# Fitting a helical minibinder to a Pseudomonadota toxin

The binder covered a mixed surface on a Pseudomonadota toxin, possibly a single domain of the protein. Exposed hydrophobic side chains from helices and strands lay among glycine-containing loops, with charged residues nearby.

Target sequence: MTGERLCILRLTSQAEADLEEIWLYGESEWSAAQADRYVDGLMAVLNLLCDMPGIARERMEFRPLVRIHPSGSHLIIYRMEEGGNLDVLRILGGCQNWRRLLEVLE

Starting binder, 77 residues: MKEKIKAAKEMLKFLQEHFEYFKEQYEAIMKSVSGKSEKSQKSIRKKLNKVYEGYERDIRRQKRKLKKLEEEYKKEQ

Predicted structure:
Amino acid sequence: MTGERLCILRLTSQAEADLEEIWLYGESEWSAAQADRYVDGLMAVLNLLCDMPGIARERMEFRPLVRIHPSGSHLIIYRMEEGGNLDVLRILGGCQNWRRLLEVLE
Amino acid sequence: MKEKIKAAKEMLKFLQEHFEYFKEQYEAIMKSVSGKSEKSQKSIRKKLNKVYEGYERDIRRQKRKLKKLEEEYKKEQ
Repeated sequence: MTGERLCILRLTSQAEADLEEIWLYGESEWSAAQADRYVDGLMAVLNLLCDMPGIARERMEFRPLVRIHPSGSHLIIYRMEEGGNLDVLRILGGCQNWRRLLEVLE
Repeated sequence: MKEKIKAAKEMLKFLQEHFEYFKEQYEAIMKSVSGKSEKSQKSIRKKLNKVYEGYERDIRRQKRKLKKLEEEYKKEQ
């Protein structure tokens, strides 16, 4: 490491499914090109979180302990693992009952 | 409709609270990197400004969404 932190972005199977649903919804409602741009925007935010994971507070009321960062119409649910890897647990719609969904995380 | 309005209000409050926390982190991060080169500090600030602008945009969108939902509810009365 040349003075910069190395961060590996990892998505759980649930987060990958969330992204697929987001893409499919965007394609259905607008176009494949607009769905691609929206997902690209989400990925850009995920990379920023890898660089600066502390810009969202750690939510101590959930198990596992998670951080939540809003992006567009969605909430990115993530945590930092030992070693500096960013684990993305879910990408949930802001209109969902996301507090209840997070209360049932392992 | 009432459930949609409640959820939209909770999301707006959530966005506003996270924005205030982010503003605190913005300042803390810029202080922590004050010893780095001016080029490095400018690069970091540029990334933080993108996040800042994202919050502003998301909050404006959520306020418009809530206003539309509330107007729609009044029409159903």

The binder's first helix ran from target Ile55 past Pro70 to Leu75 and Trp98, while its second met target Leu48, Asp51, Met52 and the stretch from His69 to Gly72. All structures and binding changes described here were computed, not measured.

## 1. S40K

S40K outperformed the starting binder in silico and became the working design. Neither serine nor lysine at this second-helix position kept steady contact with the target, so the contacts left the gain unexplained.

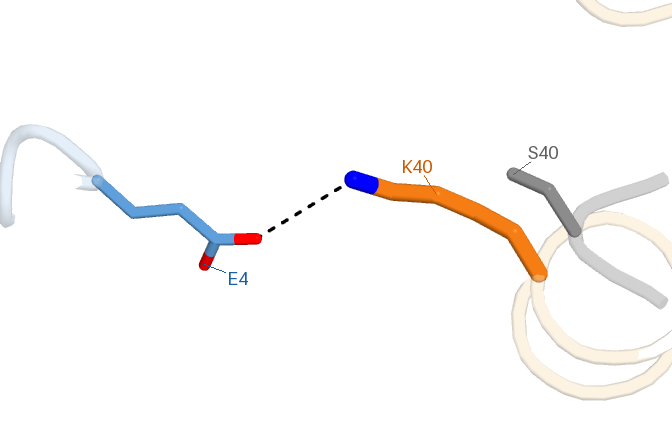
S40K with target Glu4, showing the old side chain in gray, the new one in orange and the target in blue. Here and below, any dashes link polar atoms that lie close in one sampled model; the discussion ignores those that don't recur across predictions.

## 2. F14A+F22N+D58Y

This variant was predicted to be severely damaging and could not be placed reliably on the target. Binder Phe14 had touched target Ile68, Leu75 and Trp98, binder Phe22 had met target Ile55, and binder Asp58 had hydrogen-bonded to the target's Gly72 backbone. With all these side chains changed together, no single culprit emerged.

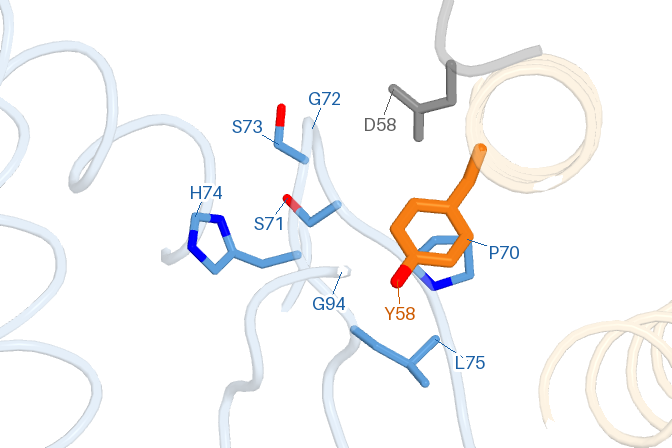
D58Y with target Pro70 through Leu75 and Gly94.

## 3. A7I

A7I underperformed the working design in silico. The larger first-helix side chain reached target Cys95, which alanine had not steadily touched, but binder Met11 lost target Trp98 and binder Tyr55 lost target His69. The added bulk may have nudged the binder out of position.

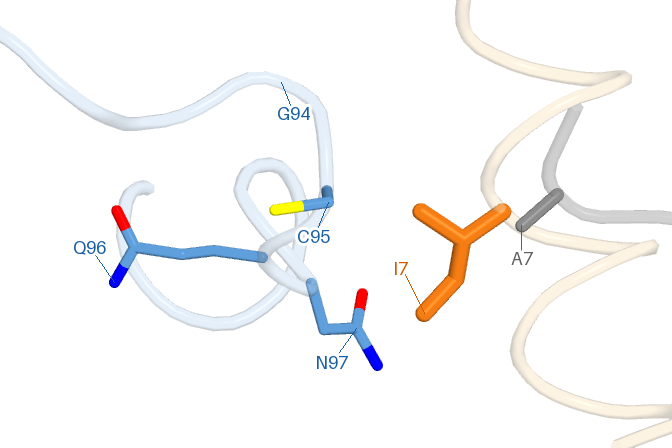
A7I with target Gly94, Cys95, Gln96 and Asn97.

## 4. F14Y

F14Y was predicted to be strongly deleterious. Tyrosine kept the phenylalanine's contacts with target Ile68, Leu75 and Trp98, although binder Met11 lost that tryptophan. Plausibly, the added hydroxyl was costly to accommodate in such a hydrophobic patch.

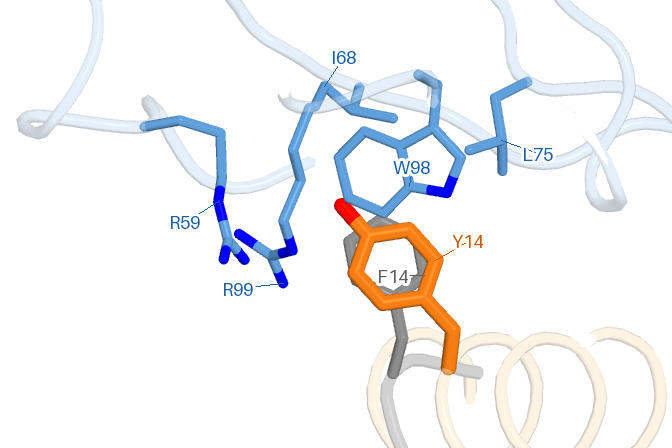
F14Y with target Arg59, Ile68, Leu75, Trp98 and Arg99.

## 5. L48I

In silico, L48I fell far short of the working design. Either side chain at this second-helix position met target Met52. Elsewhere, binder Val51 lost target Ile55 and binder Met11 lost target Trp98, while binder Ala7 and Ile29 gained contacts. Branching closer to the backbone may have altered how the helix sat.

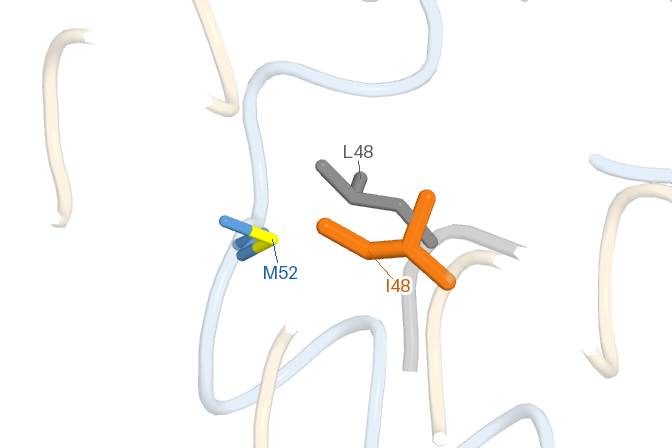
L48I with target Met52.

## 6. Y21S

The prediction for Y21S was heavily damaging. The first-helix tyrosine had lain across target Ile55, Ala56 and Arg57, whereas serine only grazed Arg57. Binder Tyr55 also lost target His69. Removing the ring probably cost useful coverage that little else replaced.

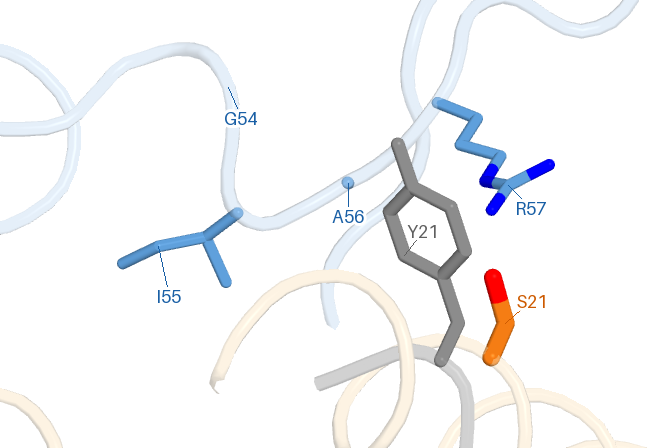
Y21S with target Gly54, Ile55, Ala56 and Arg57.

## 7. Y21K+K47R+Y55L

This combination was predicted to be neutral and was not kept. Binder Lys21 made no steady contact, binder Arg47 traded target Leu48 and the Asp51 salt bridge for Met52, and binder Leu55 retained only target Pro70. Binder His18, however, gained a hydrogen bond to target His69, perhaps offsetting the losses. The ring at binder position 21 was thus dispensable in this setting.

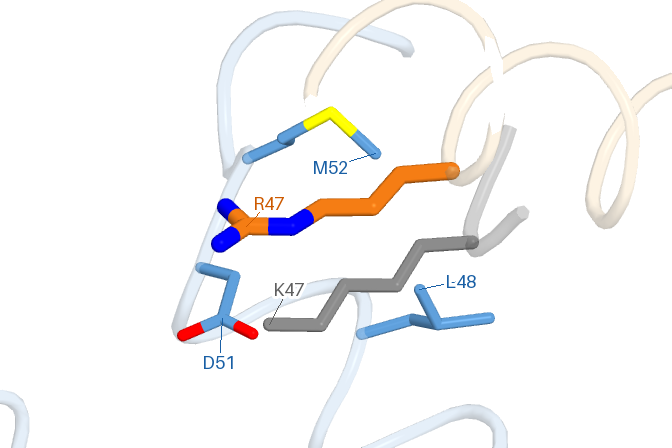
K47R with target Leu48, Asp51 and Met52.

## 8. I29L+Y55F+D58H

These substitutions underperformed badly in silico, leaving the binder's placement uncertain. Binder Ile29 had only brushed target Met52 and Ile55, while binder Tyr55 had met target His69 and Pro70. As in variant 2, the aspartate bonded to the target's Gly72 backbone was replaced, making it a suspect, though an unproven one.

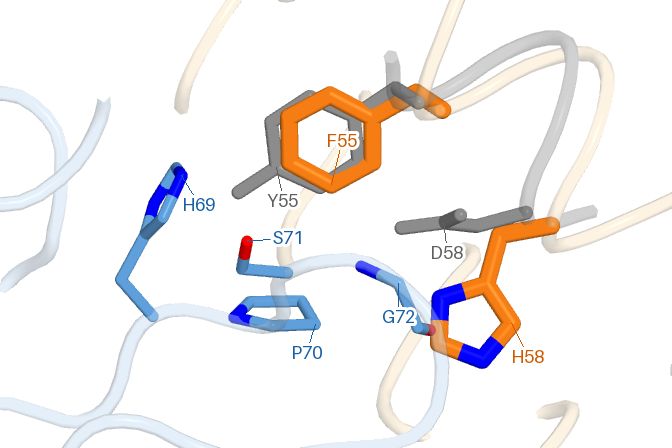
D58H and Y55F with target His69, Pro70, Ser71 and Gly72.

## 9. F14V

F14V was predicted to be beneficial and joined S40K in the working design. Valine kept target Trp98 but gave up Ile68 and Leu75. Meanwhile, binder Ala7 reached target Cys95, binder His18 met target Pro70, and binder Lys47 met target Met52. A compact hydrophobic side chain may have let the helices settle better. Binder Met11 again lost target Trp98, so that loss alone was unlikely to explain the earlier setbacks.

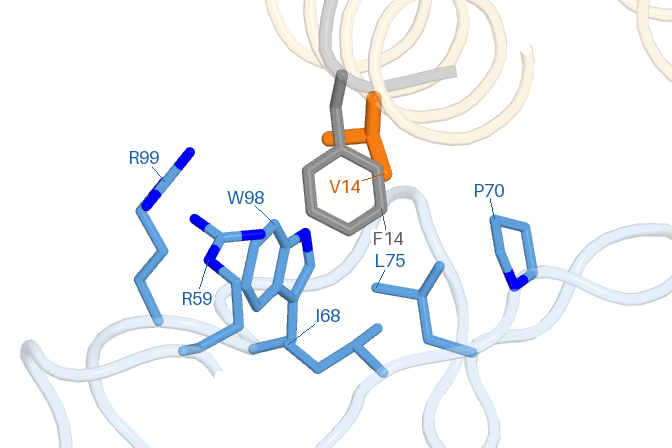
F14V with target Arg59, Ile68, Pro70, Leu75, Trp98 and Arg99.

## 10. F22M+K47R+K65R

Together, these were predicted to be strongly deleterious. Binder Met22 still met target Ile55, binder Arg47 kept the salt bridge to target Asp51 but lost Met52, and binder Arg65 made fuller contact with target Cys95. Despite new contacts near target Trp98, binder Gln25 lost target Ile55 and binder Asp58 lost its hydrogen bond to target Gly72. Those losses may have outweighed the gains.

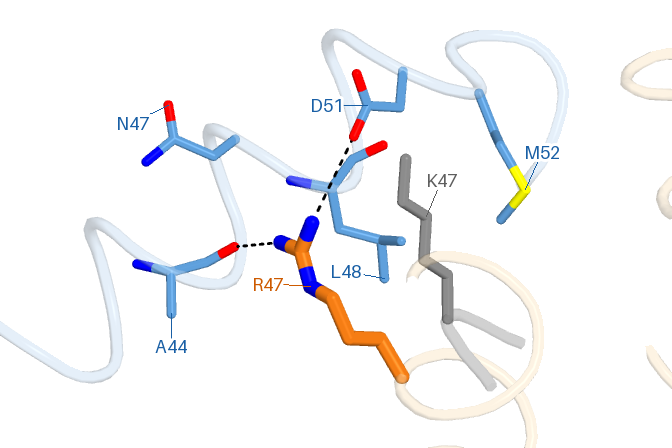
K47R with target Ala44, Asn47, Leu48, Asp51 and Met52.

## 11. M11G+Y21F+Q25A

This variant greatly underperformed in silico, and no dependable complex emerged. Binder Met11 had covered target Ser73, Leu75 and Gly94, while binder Tyr21 and Gln25 had shared target Ile55. Glycine removes a side chain and tends to destabilize helices, making M11G a plausible cause, but it was not tested alone.

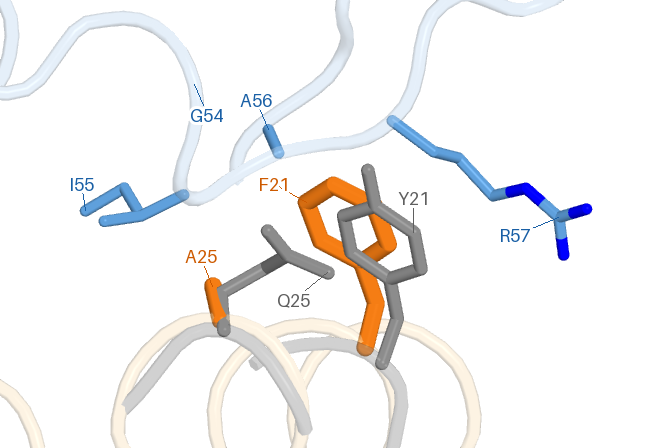
Y21F and Q25A with target Gly54 through Arg57, with the variant laid onto the earlier design's pose.

## 12. Y55T

Y55T was predicted to be tolerated, without improving on the working design. Threonine gave up the ring's contacts with target His69 and Pro70. Binder His18 lost its hydrogen bond to the target's Ile68 backbone but reached Ala56 and His69, possibly compensating much as in variant 7.

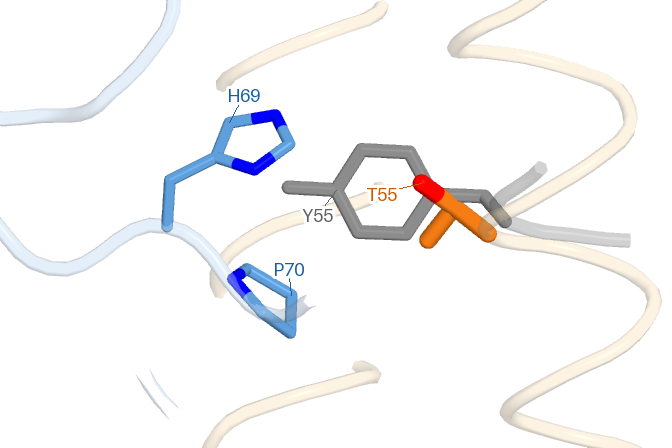
Y55T with target His69 and Pro70.

## 13. K47I+L48F+Y55R

The model predicted this second-helix combination to be very damaging. Binder Ile47 could not form the salt bridge to target Asp51, and binder Phe48 scarcely reached target Met52. Binder Arg55 gained a hydrogen bond to the target's Pro70 backbone, but binder Asp58 lost its own to Gly72. As with L48I, binder Val51 left target Ile55, suggesting a disturbed fit along the helix.

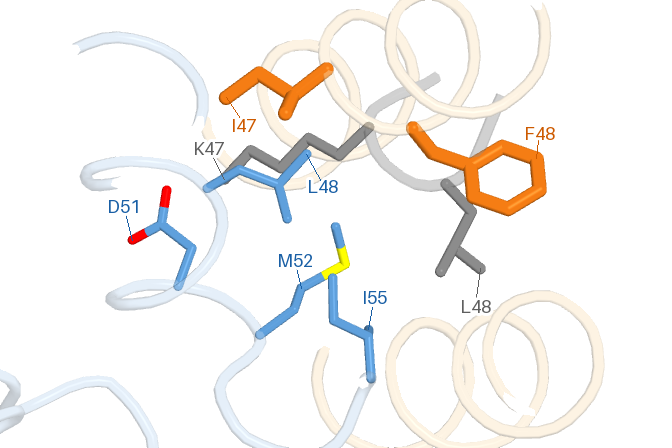
K47I and L48F with target Leu48, Asp51, Met52 and Ile55.

## 14. H18S+Y21F+Y55F

This variant was predicted to be advantageous and became the working design. Binder Ser18 stayed against target Pro70 but lacked the histidine's hydrogen bond to the Ile68 backbone. Both phenylalanines preserved the tyrosines' contacts, binder Phe21 with target Ile55, Ala56 and Arg57, and binder Phe55 with target His69 and Pro70. Shedding hydroxyls or relieving crowding could have helped, but no substitution could be credited individually.

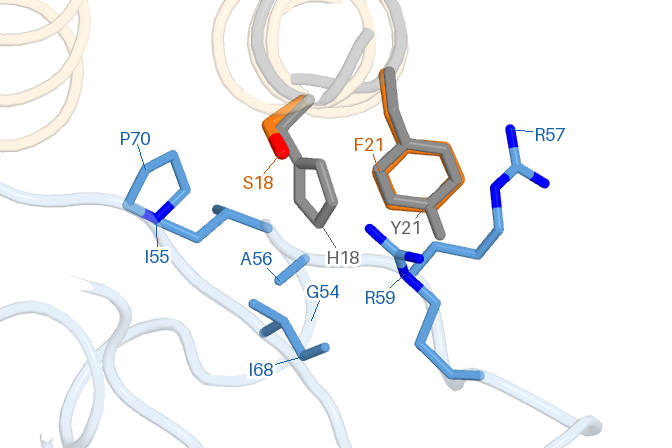
Y21F and H18S with target Gly54 through Arg57, Arg59, Ile68 and Pro70.

## 15. V14E+F21L+Q25R

In silico, this set underperformed by a wide margin. Binder Glu14 formed salt bridges with target Arg59 and Arg99, and binder Arg25 hydrogen-bonded to the target's Gly54 backbone. However, binder Leu21 retained only target Arg57, binder Lys47 lost target Leu48 and Asp51, and binder Val51 lost target Ile55. The new polar bonds apparently could not repay those losses.

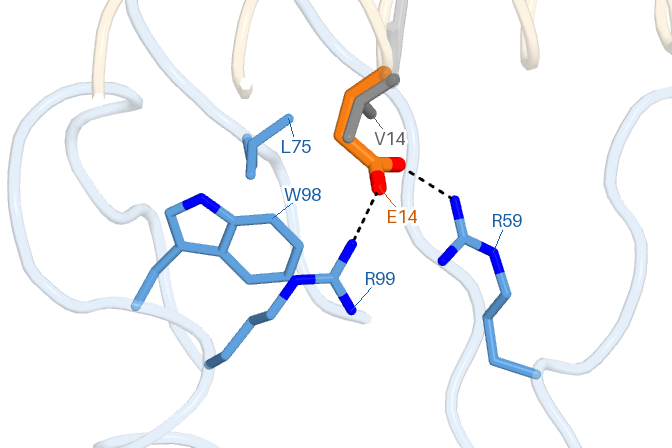
V14E with target Arg59, Leu75, Trp98 and Arg99.

## 16. I29T

I29T was predicted to be neutral and was not retained. Isoleucine had only brushed target Ile55, and threonine just grazed target Met1, consistent with a peripheral first-helix position.

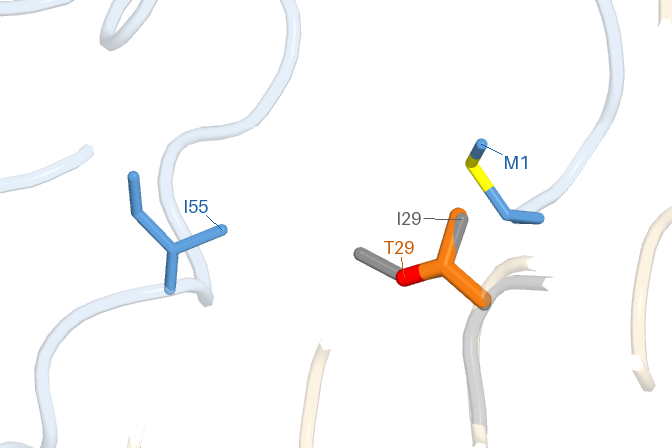
I29T with target Met1 and Ile55.

## The resulting design

The best design was variant 14, carrying F14V+H18S+Y21F+S40K+Y55F. It far outperformed the starting binder in silico, with a confidently predicted interface.

Final sequence: MKEKIKAAKEMLKVLQESFEFFKEQYEAIMKSVSGKSEKKQKSIRKKLNKVYEGFERDIRRQKRKLKKLEEEYKKEQ

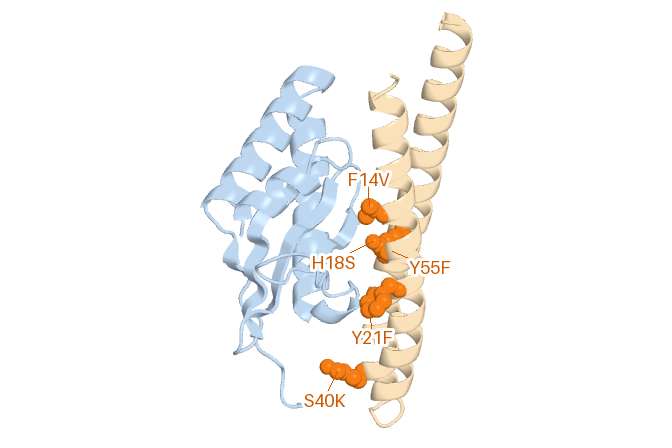
The final complex, with the target in pale blue, the binder in pale orange and side chains differing from the start as orange spheres.

## What this target wants

The predictions favored a mostly hydrophobic interface. Binder Phe21, Phe22, Gln25 and Val51 surrounded target Ile55, binder Leu15, Ser18 and Phe55 met target Pro70, and binder Met11 covered target Leu75. Against target Trp98, a compact valine at binder position 14 beat phenylalanine, while against target Met52, leucine at binder position 48 beat isoleucine. A ring was generally favored at binder position 21, but was optional at 55.

Polar contacts completed the modelled interface, pairing binder Lys47 with target Asp51, Asp58 with the target's Gly72 backbone, Glu10 with target Arg99, and Arg61 with target Ser73. None was tested in isolation. Lysine was also favored at binder position 40, despite making no steady contact.

The predictions argued against isoleucine at binder position 7, tyrosine at 14 and serine at 21. More tentatively, they discouraged replacing binder Met11, Phe22 or Asp58, or trading hydrophobic coverage for new polar bonds.